# Self-Test: A Minibinder for a Streptomyces PIN-like Protein

Target, a DUF5615 family PIN-like protein from Streptomyces: MKPLTPGFMLTRNPMPRHHYPHKIALDENMPRCRKFPALNEAFDVVHVRDDWGLGGSGDQLIYEAAVKAGRVLITYDRTGYIHLVGTLSDAGVVRVSDLTPLPQLDAELTSFFKGRTPTSLRLQYVRLDENRRVSD

Starting binder, a 94-residue minibinder: MSKEEKAIEEMIKLLKELMKSLKKGEYDPKIAKKLLAAAKESGARENPEGVMIVIIAAKKPKNRKQAYRIANRLKRELKRELKRLKREREEEED

Computed backbone of the complex, before any changes:
Amino acid sequence: MKPLTPGFMLTRNPMPRHHYPHKIALDENMPRCRKFPALNEAFDVVHVRDDWGLGGSGDQLIYEAAVKAGRVLITYDRTGYIHLVGTLSDAGVVRVSDLTPLPQLDAELTSFFKGRTPTSLRLQYVRLDENRRVSD
Amino acid sequence: MSKEEKAIEEMIKLLKELMKSLKKGEYDPKIAKKLLAAAKESGARENPEGVMIVIIAAKKPKNRKQAYRIANRLKRELKRELKRLKREREEEED
């Protein structure tokens, strides 16, 4: 059998990813992107404070920015985004615990996003810290 | 000078103009429209996103101090990007 891949893969067409590319925004209270090496390598990740200068902004402005950028928002904030999700055509919000050690959180987030499409997260408020279903 | 470098120079100029308006507590949508158009021509996909963040903040009077700060940060980043691109172009002209 002839090898079909090496020359084709070197023709300036990058390999297709095995999962959908997510665009992700870390809320202002999250650690910096560099604290999430697996997530940041697998996906397009920005931090709203470090990359957008939105530190000290209210949840409404951060939510609107994430919506406009087409980015799912990851947050430690327990209540600030639950009433905003679905008010615009958002890419979803994922709530996580600030009690989860960062290496574990990085792995959990990476696995979570690898396991689903960006479309499946639109308009969803996901409580990853409560170990619940994504939908509803 | 490349098309991308010209677009980045135009962005810097337009950000300075927008920042003058924001300092007065004002928002000029004509400047913002030109800025977004220049960002799309700059060749870096991050530049339209950065401009949209400035615009979202600038549209609301309560956020115009922050919009000024965001715009200034973007301007500084663009100046660094422009310097890098000019250096790379000069090295490739040998």

The structures and the verdicts of better or worse below all come from computed interfaces; no affinity is measured.

## N to S at position 63

The template is the best design so far, at first the starting binder. Its N63 sits in the loop before helix 4 and only grazes the target's L61. Does changing N to S at position 63 give this binder better affinity for the target than the template has?

Prediction: Yes, better affinity. S63 touches L61 just as lightly, but the modelled pose shifts and the binder's K60 now packs against L61. The smaller side chain may allow that resettling. S63 joins the template.

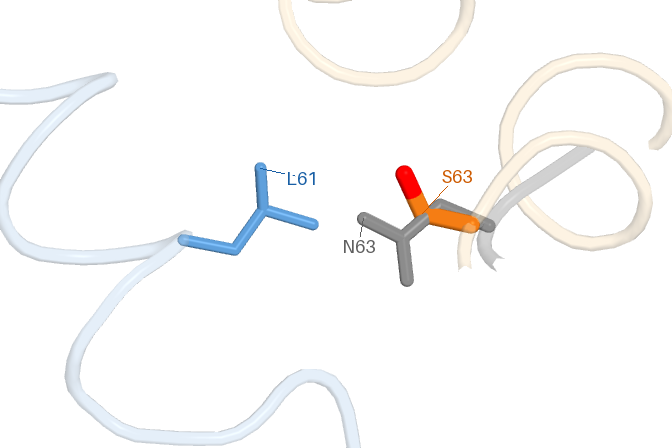
Close-up of N to S at position 63 near the target's L61, with the old side chain gray, the new one orange and the target blue. The close-ups each come from a single predicted structure, whose polar contacts are dashed; only those that persist from model to model count as bonds in the text.

## E to K at position 49, I to Q at position 53

Both residues are on helix 3. E49 forms a salt bridge with the target's R71, hydrogen-bonds to W52 and packs against W52 and A69. I53 packs against W52, L54 and A65. What are these two mutations likely to do to binding?

Prediction: Likely diminish it, by a large margin. The model no longer places the binder confidently, so there are no new contacts to read. K49 puts positive charge near R71, and Q53 puts a polar group among nonpolar side chains; either could hurt, and the pair doesn't show which matters more.

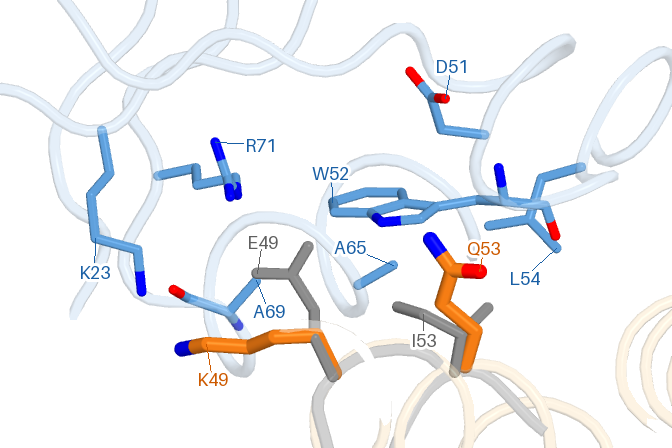
Close-up of E to K at position 49 and I to Q at position 53, laid onto the earlier pose, with target residues including W52, L54, A65 and R71.

## R to I at position 45, R to S at position 73

R45, on helix 3, has no steady target contact. R73, on helix 4, hydrogen-bonds to the backbone of the target's D50. What's the binding outcome of this double mutant?

Prediction: A reduction, and a large one. No reliable complex is modelled. S73 is shorter and uncharged, so it probably can't replace R73's reach to D50, though the mutation at position 45 may contribute too.

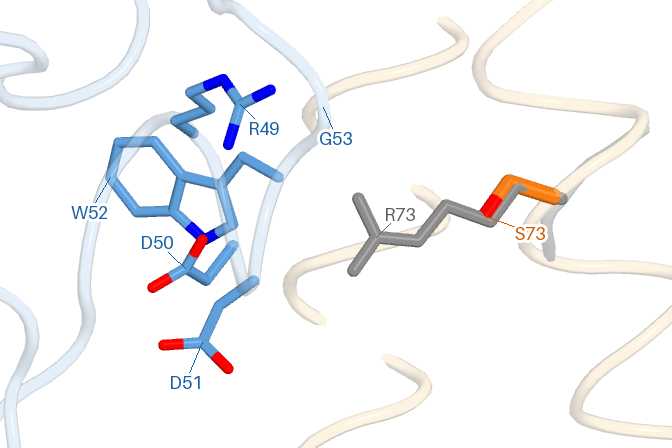
Close-up of R to S at position 73, with target residues including D50 and D51.

## R to Q at position 45, E to P at position 49

R45 again starts without a steady contact, while E49 holds its salt bridge to the target's R71 and its contacts with W52 and A69. Does this pair of mutations give the binder better affinity for the target than the template has?

Prediction: No, far poorer affinity. The predicted complex loses its confident placement. P49 has no charge to offer R71, and proline tends to disrupt a helix. That makes it the likelier culprit, but the mutant doesn't separate the two changes.

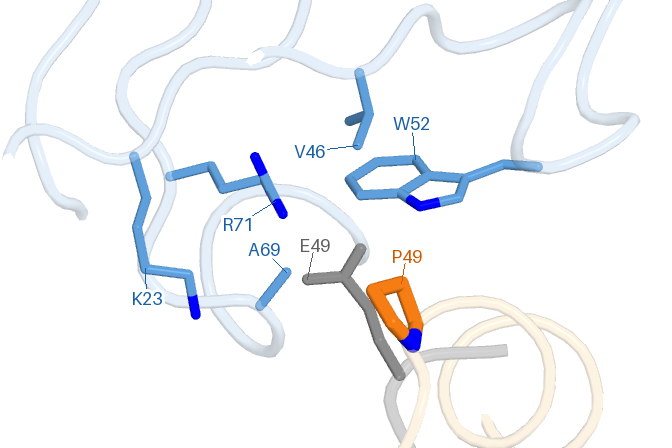
Close-up of E to P at position 49, laid onto the earlier pose, with target residues including W52, A69 and R71.

## I to V at position 70

I70, on helix 4, packs against the target's G53 and L54. Valine is also nonpolar but slightly smaller. What's I to V at position 70 likely to do to binding?

Prediction: Likely diminish it. V70 still packs against G53 and L54, but contacts elsewhere disappear: K60 leaves L61, and Q66 loses both its hydrogen bond to the backbone of G53 and its packing on L54. The smaller side chain may support this region less well.

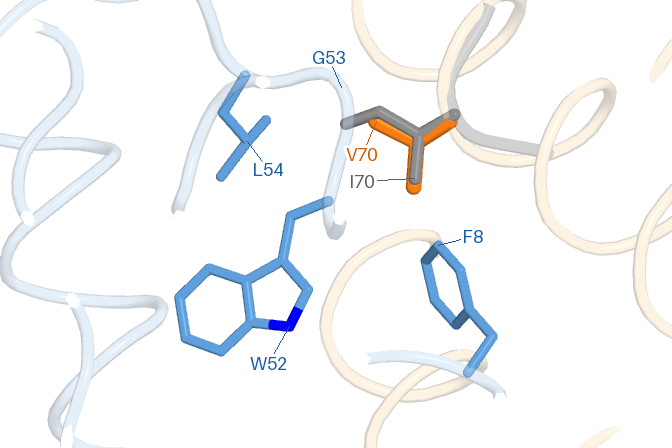
Close-up of I to V at position 70, with the old binder laid onto the new pose and the target's W52, G53 and L54 among the residues drawn.

## K to H at position 60, R to Q at position 84

K60, in the loop before helix 4, packs against the target's L61 and forms a salt bridge with E64. R84, on helix 4, has no steady target contact. What's the binding outcome of this double mutant?

Prediction: An improvement. H60 keeps the packing on L61 and hydrogen-bonds to E64, while Q84 still touches nothing steadily; the pose also shifts. Histidine's aromatic, polar ring may suit this mixed spot, but the two mutations aren't tested apart. Both enter the template.

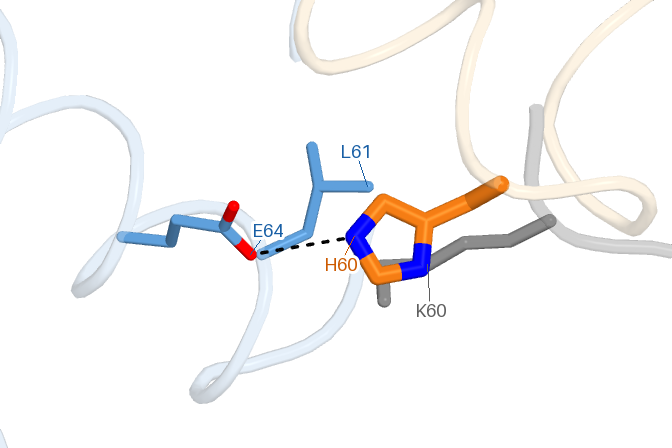
Close-up of K to H at position 60, with the target's L61 and E64.

## E to A at position 4

E4 is on helix 1 and makes no steady contact with the target. Does E to A at position 4 give this binder better affinity for the target than the template has?

Prediction: No, about equal affinity. A4 has no steady contact either, and although the pose moves, the template stays as it is. Losing a charge probably matters little this far from the interface.

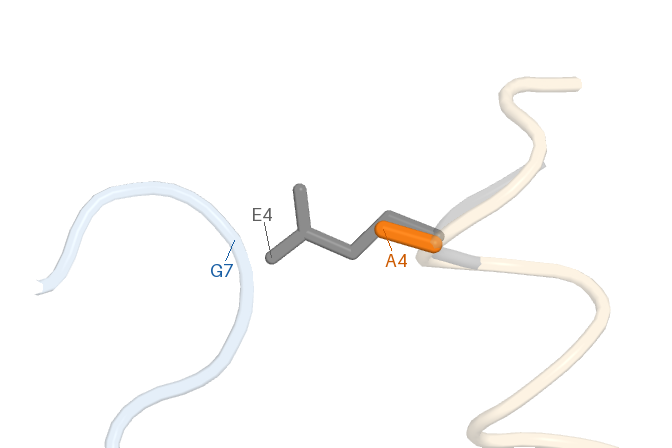
Close-up of E to A at position 4, with the old binder laid onto the new pose and the target's G7 drawn.

## E to K at position 41

E41, on helix 2, also lacks a steady target contact. This mutation reverses its charge. What's it likely to do to binding?

Prediction: Likely nothing. K41 makes no steady contact, and the pose shifts without a clear gain or loss. With no target partner for either charge, a small effect is plausible. The template is unchanged.

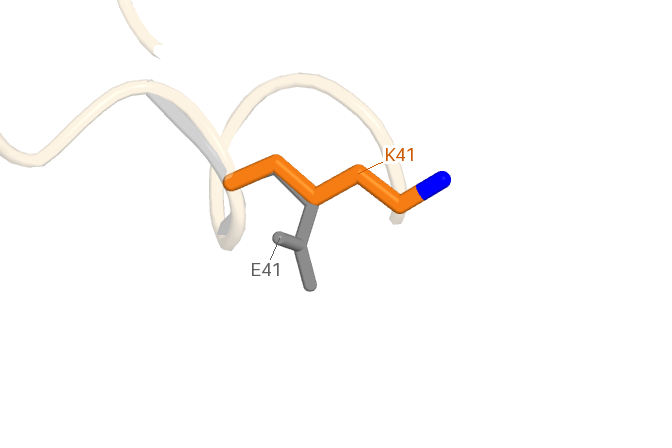
Close-up of E to K at position 41, with the old binder laid onto the new pose and no target residue close enough to draw.

## S to N at position 63

This mutation restores the starting residue, but in a template that now carries H60 and Q84. S63 only skims the target's L61. What's the binding outcome of S to N at position 63?

Prediction: An improvement. N63 now packs against L61, and the pose shifts. The larger side chain can offer more contact here. Since the opposite swap also helps in the earlier template, the preference seems to depend on the surroundings. N63 returns to the template.

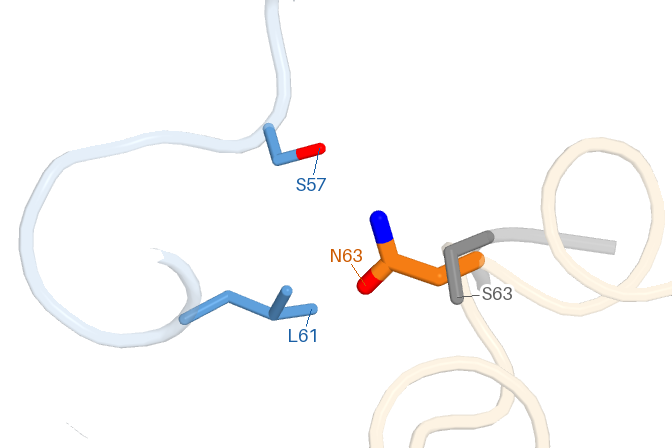
Close-up of S to N at position 63, with the target's S57 and L61.

## I to Y at position 53, E to I at position 91

I53 packs against the target's W52, L54 and A65. E91, near the end of helix 4, has no steady contact. Does this double mutant have better affinity for the target than the template?

Prediction: No, far poorer affinity. The modelled complex is no longer trustworthy. Tyrosine is bulkier than isoleucine and carries a polar hydroxyl, so it may fit poorly at position 53, but the second mutation prevents a firm assignment.

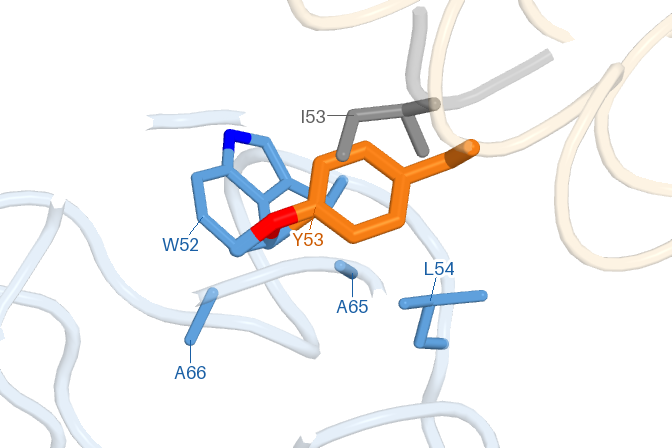
Close-up of I to Y at position 53, with target residues including W52, L54 and A65.

## E to Y at position 92

E92 lies near the end of helix 4, with no steady target contact. What's replacing it with Y likely to do to binding?

Prediction: Likely nothing. Y92 finds no steady contact either. An aromatic ring can add packing only where it has a surface to meet, and none is apparent here. The template remains the same.

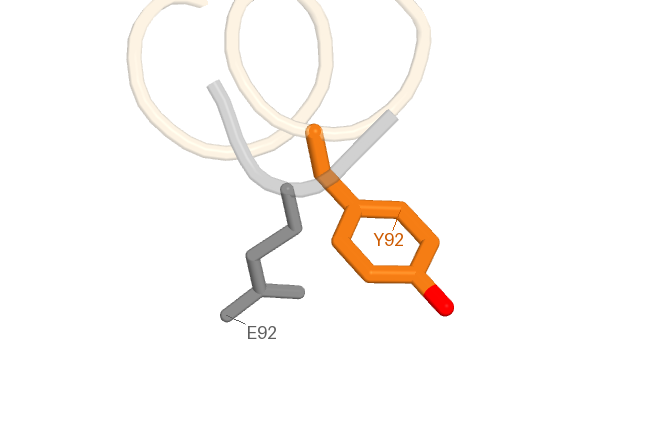
Close-up of E to Y at position 92, with the old binder laid onto the new pose and no target residue close enough to draw.

## E to Y at position 49, R to N at position 73

In the current template, E49 forms salt bridges with the target's K23 and R71, hydrogen-bonds to W52 and packs against W52 and A69. R73 hydrogen-bonds to the backbone of D50. What's the binding outcome of changing both?

Prediction: A reduction, again a large one. The binder loses its confident placement. Y49 lacks the negative charge that pairs with K23 and R71, and N73 is shorter than arginine; the shared result can't be divided between them.

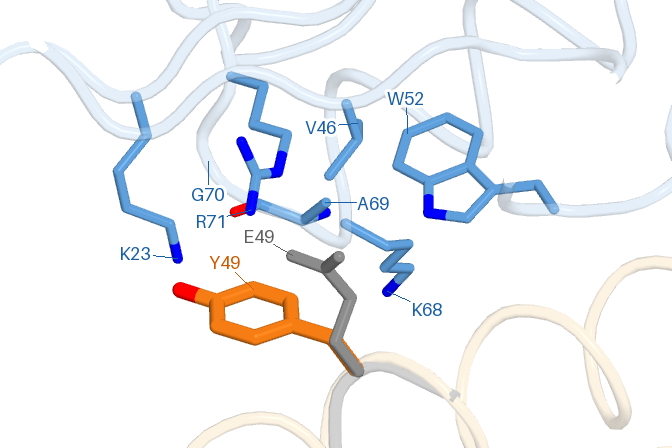
Close-up of E to Y at position 49, laid onto the earlier pose, with target residues including K23, W52 and R71.

## G to M at position 50, M to D at position 52

Both positions are on helix 3. G50 has no steady target contact, while M52 packs against the target's K68. Does this double mutant have better affinity for the target than the template?

Prediction: Yes, better affinity. M50 now packs against W52, and D52 keeps contact with K68, even though the pose shifts and Q66 loses its hydrogen bond to S57. Added nonpolar surface at W52 and negative charge near K68 both look favorable, but their shares are unknown. Both join the template.

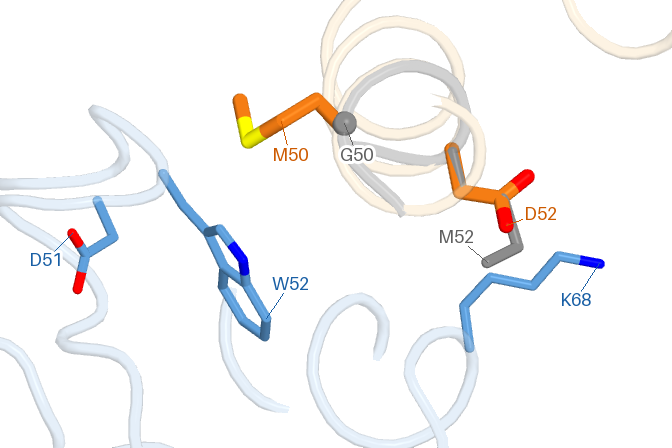
Close-up of G to M at position 50 and M to D at position 52, with the target's D51, W52 and K68.

## I to R at position 53

I53 still packs against the target's W52, L54 and A65. Here it changes alone. What's I to R at position 53 likely to do to binding?

Prediction: Likely diminish it, severely. No dependable pose remains. With no second mutation to share the blame, the loss belongs to this position: a long, charged side chain probably suits its nonpolar surroundings badly.

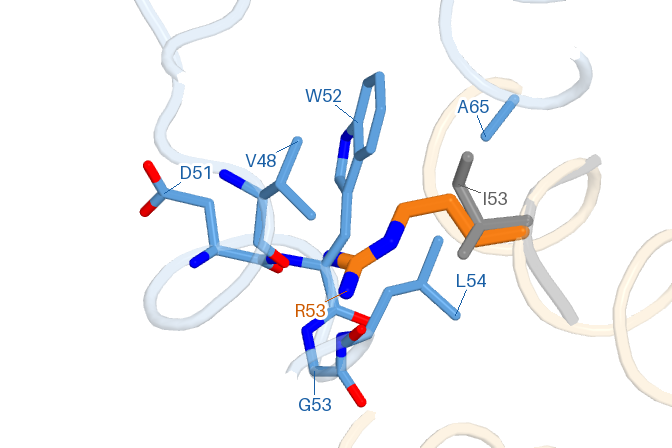
Close-up of I to R at position 53, laid onto the earlier pose, with target residues including W52, L54 and A65.

## R to Y at position 45

R45 has no steady target contact, and this time it changes alone. What's the binding outcome of R to Y at position 45?

Prediction: A reduction. Y45 makes no steady contact, and Q66 even gains a hydrogen bond to the target's S57. The contacts don't explain the poorer result.

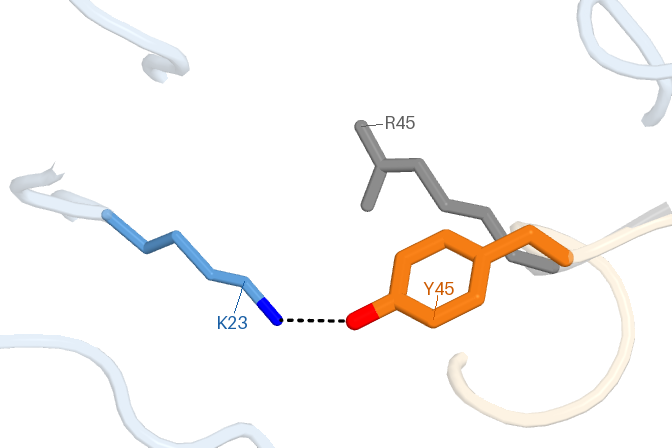
Close-up of R to Y at position 45, with the old binder laid onto the new pose and the target's K23 drawn.

## I to V at position 70, in the newer template

I70 packs against the target's G53 and L54, now with M50 and D52 elsewhere in the binder. Does I to V at position 70 give better affinity than this template has?

Prediction: No, poorer affinity. V70 only brushes W52, G53 and L54. I56 loses its packing on L61 and A65, and H60 leaves L61, while A57 gains contact with L61. The smaller side chain again seems to fill this site less well.

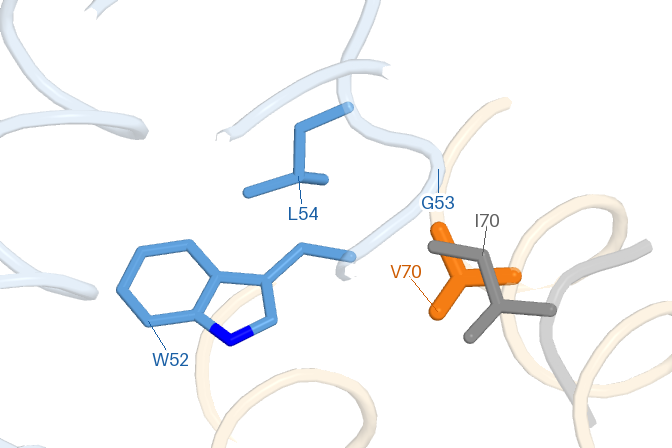
Close-up of I to V at position 70 in the newer template, with the target's W52, G53 and L54.

## The best design

The overall best is the template carrying M50, D52, H60 and Q84, with N63 back as in the starting binder. It is predicted to be far better than the start.

Final binder: MSKEEKAIEEMIKLLKELMKSLKKGEYDPKIAKKLLAAAKESGARENPEMVDIVIIAAKHPKNRKQAYRIANRLKRELKRELKQLKREREEEED

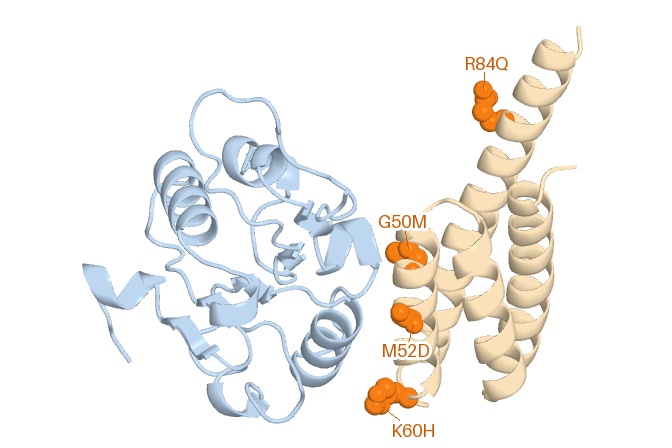
The whole final complex, with the target pale blue, the binder pale orange and the side chains that differ from the start shown as orange spheres.

## What this target wants from a binder

The predictions favor a nonpolar core on helices 3 and 4. Position 53 wants isoleucine against W52, L54 and A65: arginine alone is far worse, and glutamine and tyrosine fail in double mutants. Position 70 prefers isoleucine to valine in both templates tested.

Around that core, charge should complement the target. Glutamate at position 49 suits K23 and R71, and arginine at position 73 reaches the backbone at D50 and D51. Every mutant that replaces either does far worse, though always with a second mutation. Methionine at position 50 and aspartate at position 52 look favorable together beside W52 and K68.

Near L61 and E64, histidine at position 60 is promising, though tested only alongside Q84. The best choice at position 63 depends on its neighbors. Positions 4, 41 and 92 tolerate the changes tried, but position 45 shows that lacking a contact doesn't guarantee tolerance. Above all, avoid placing polar or charged side chains in the nonpolar core, or giving up the charge at position 49.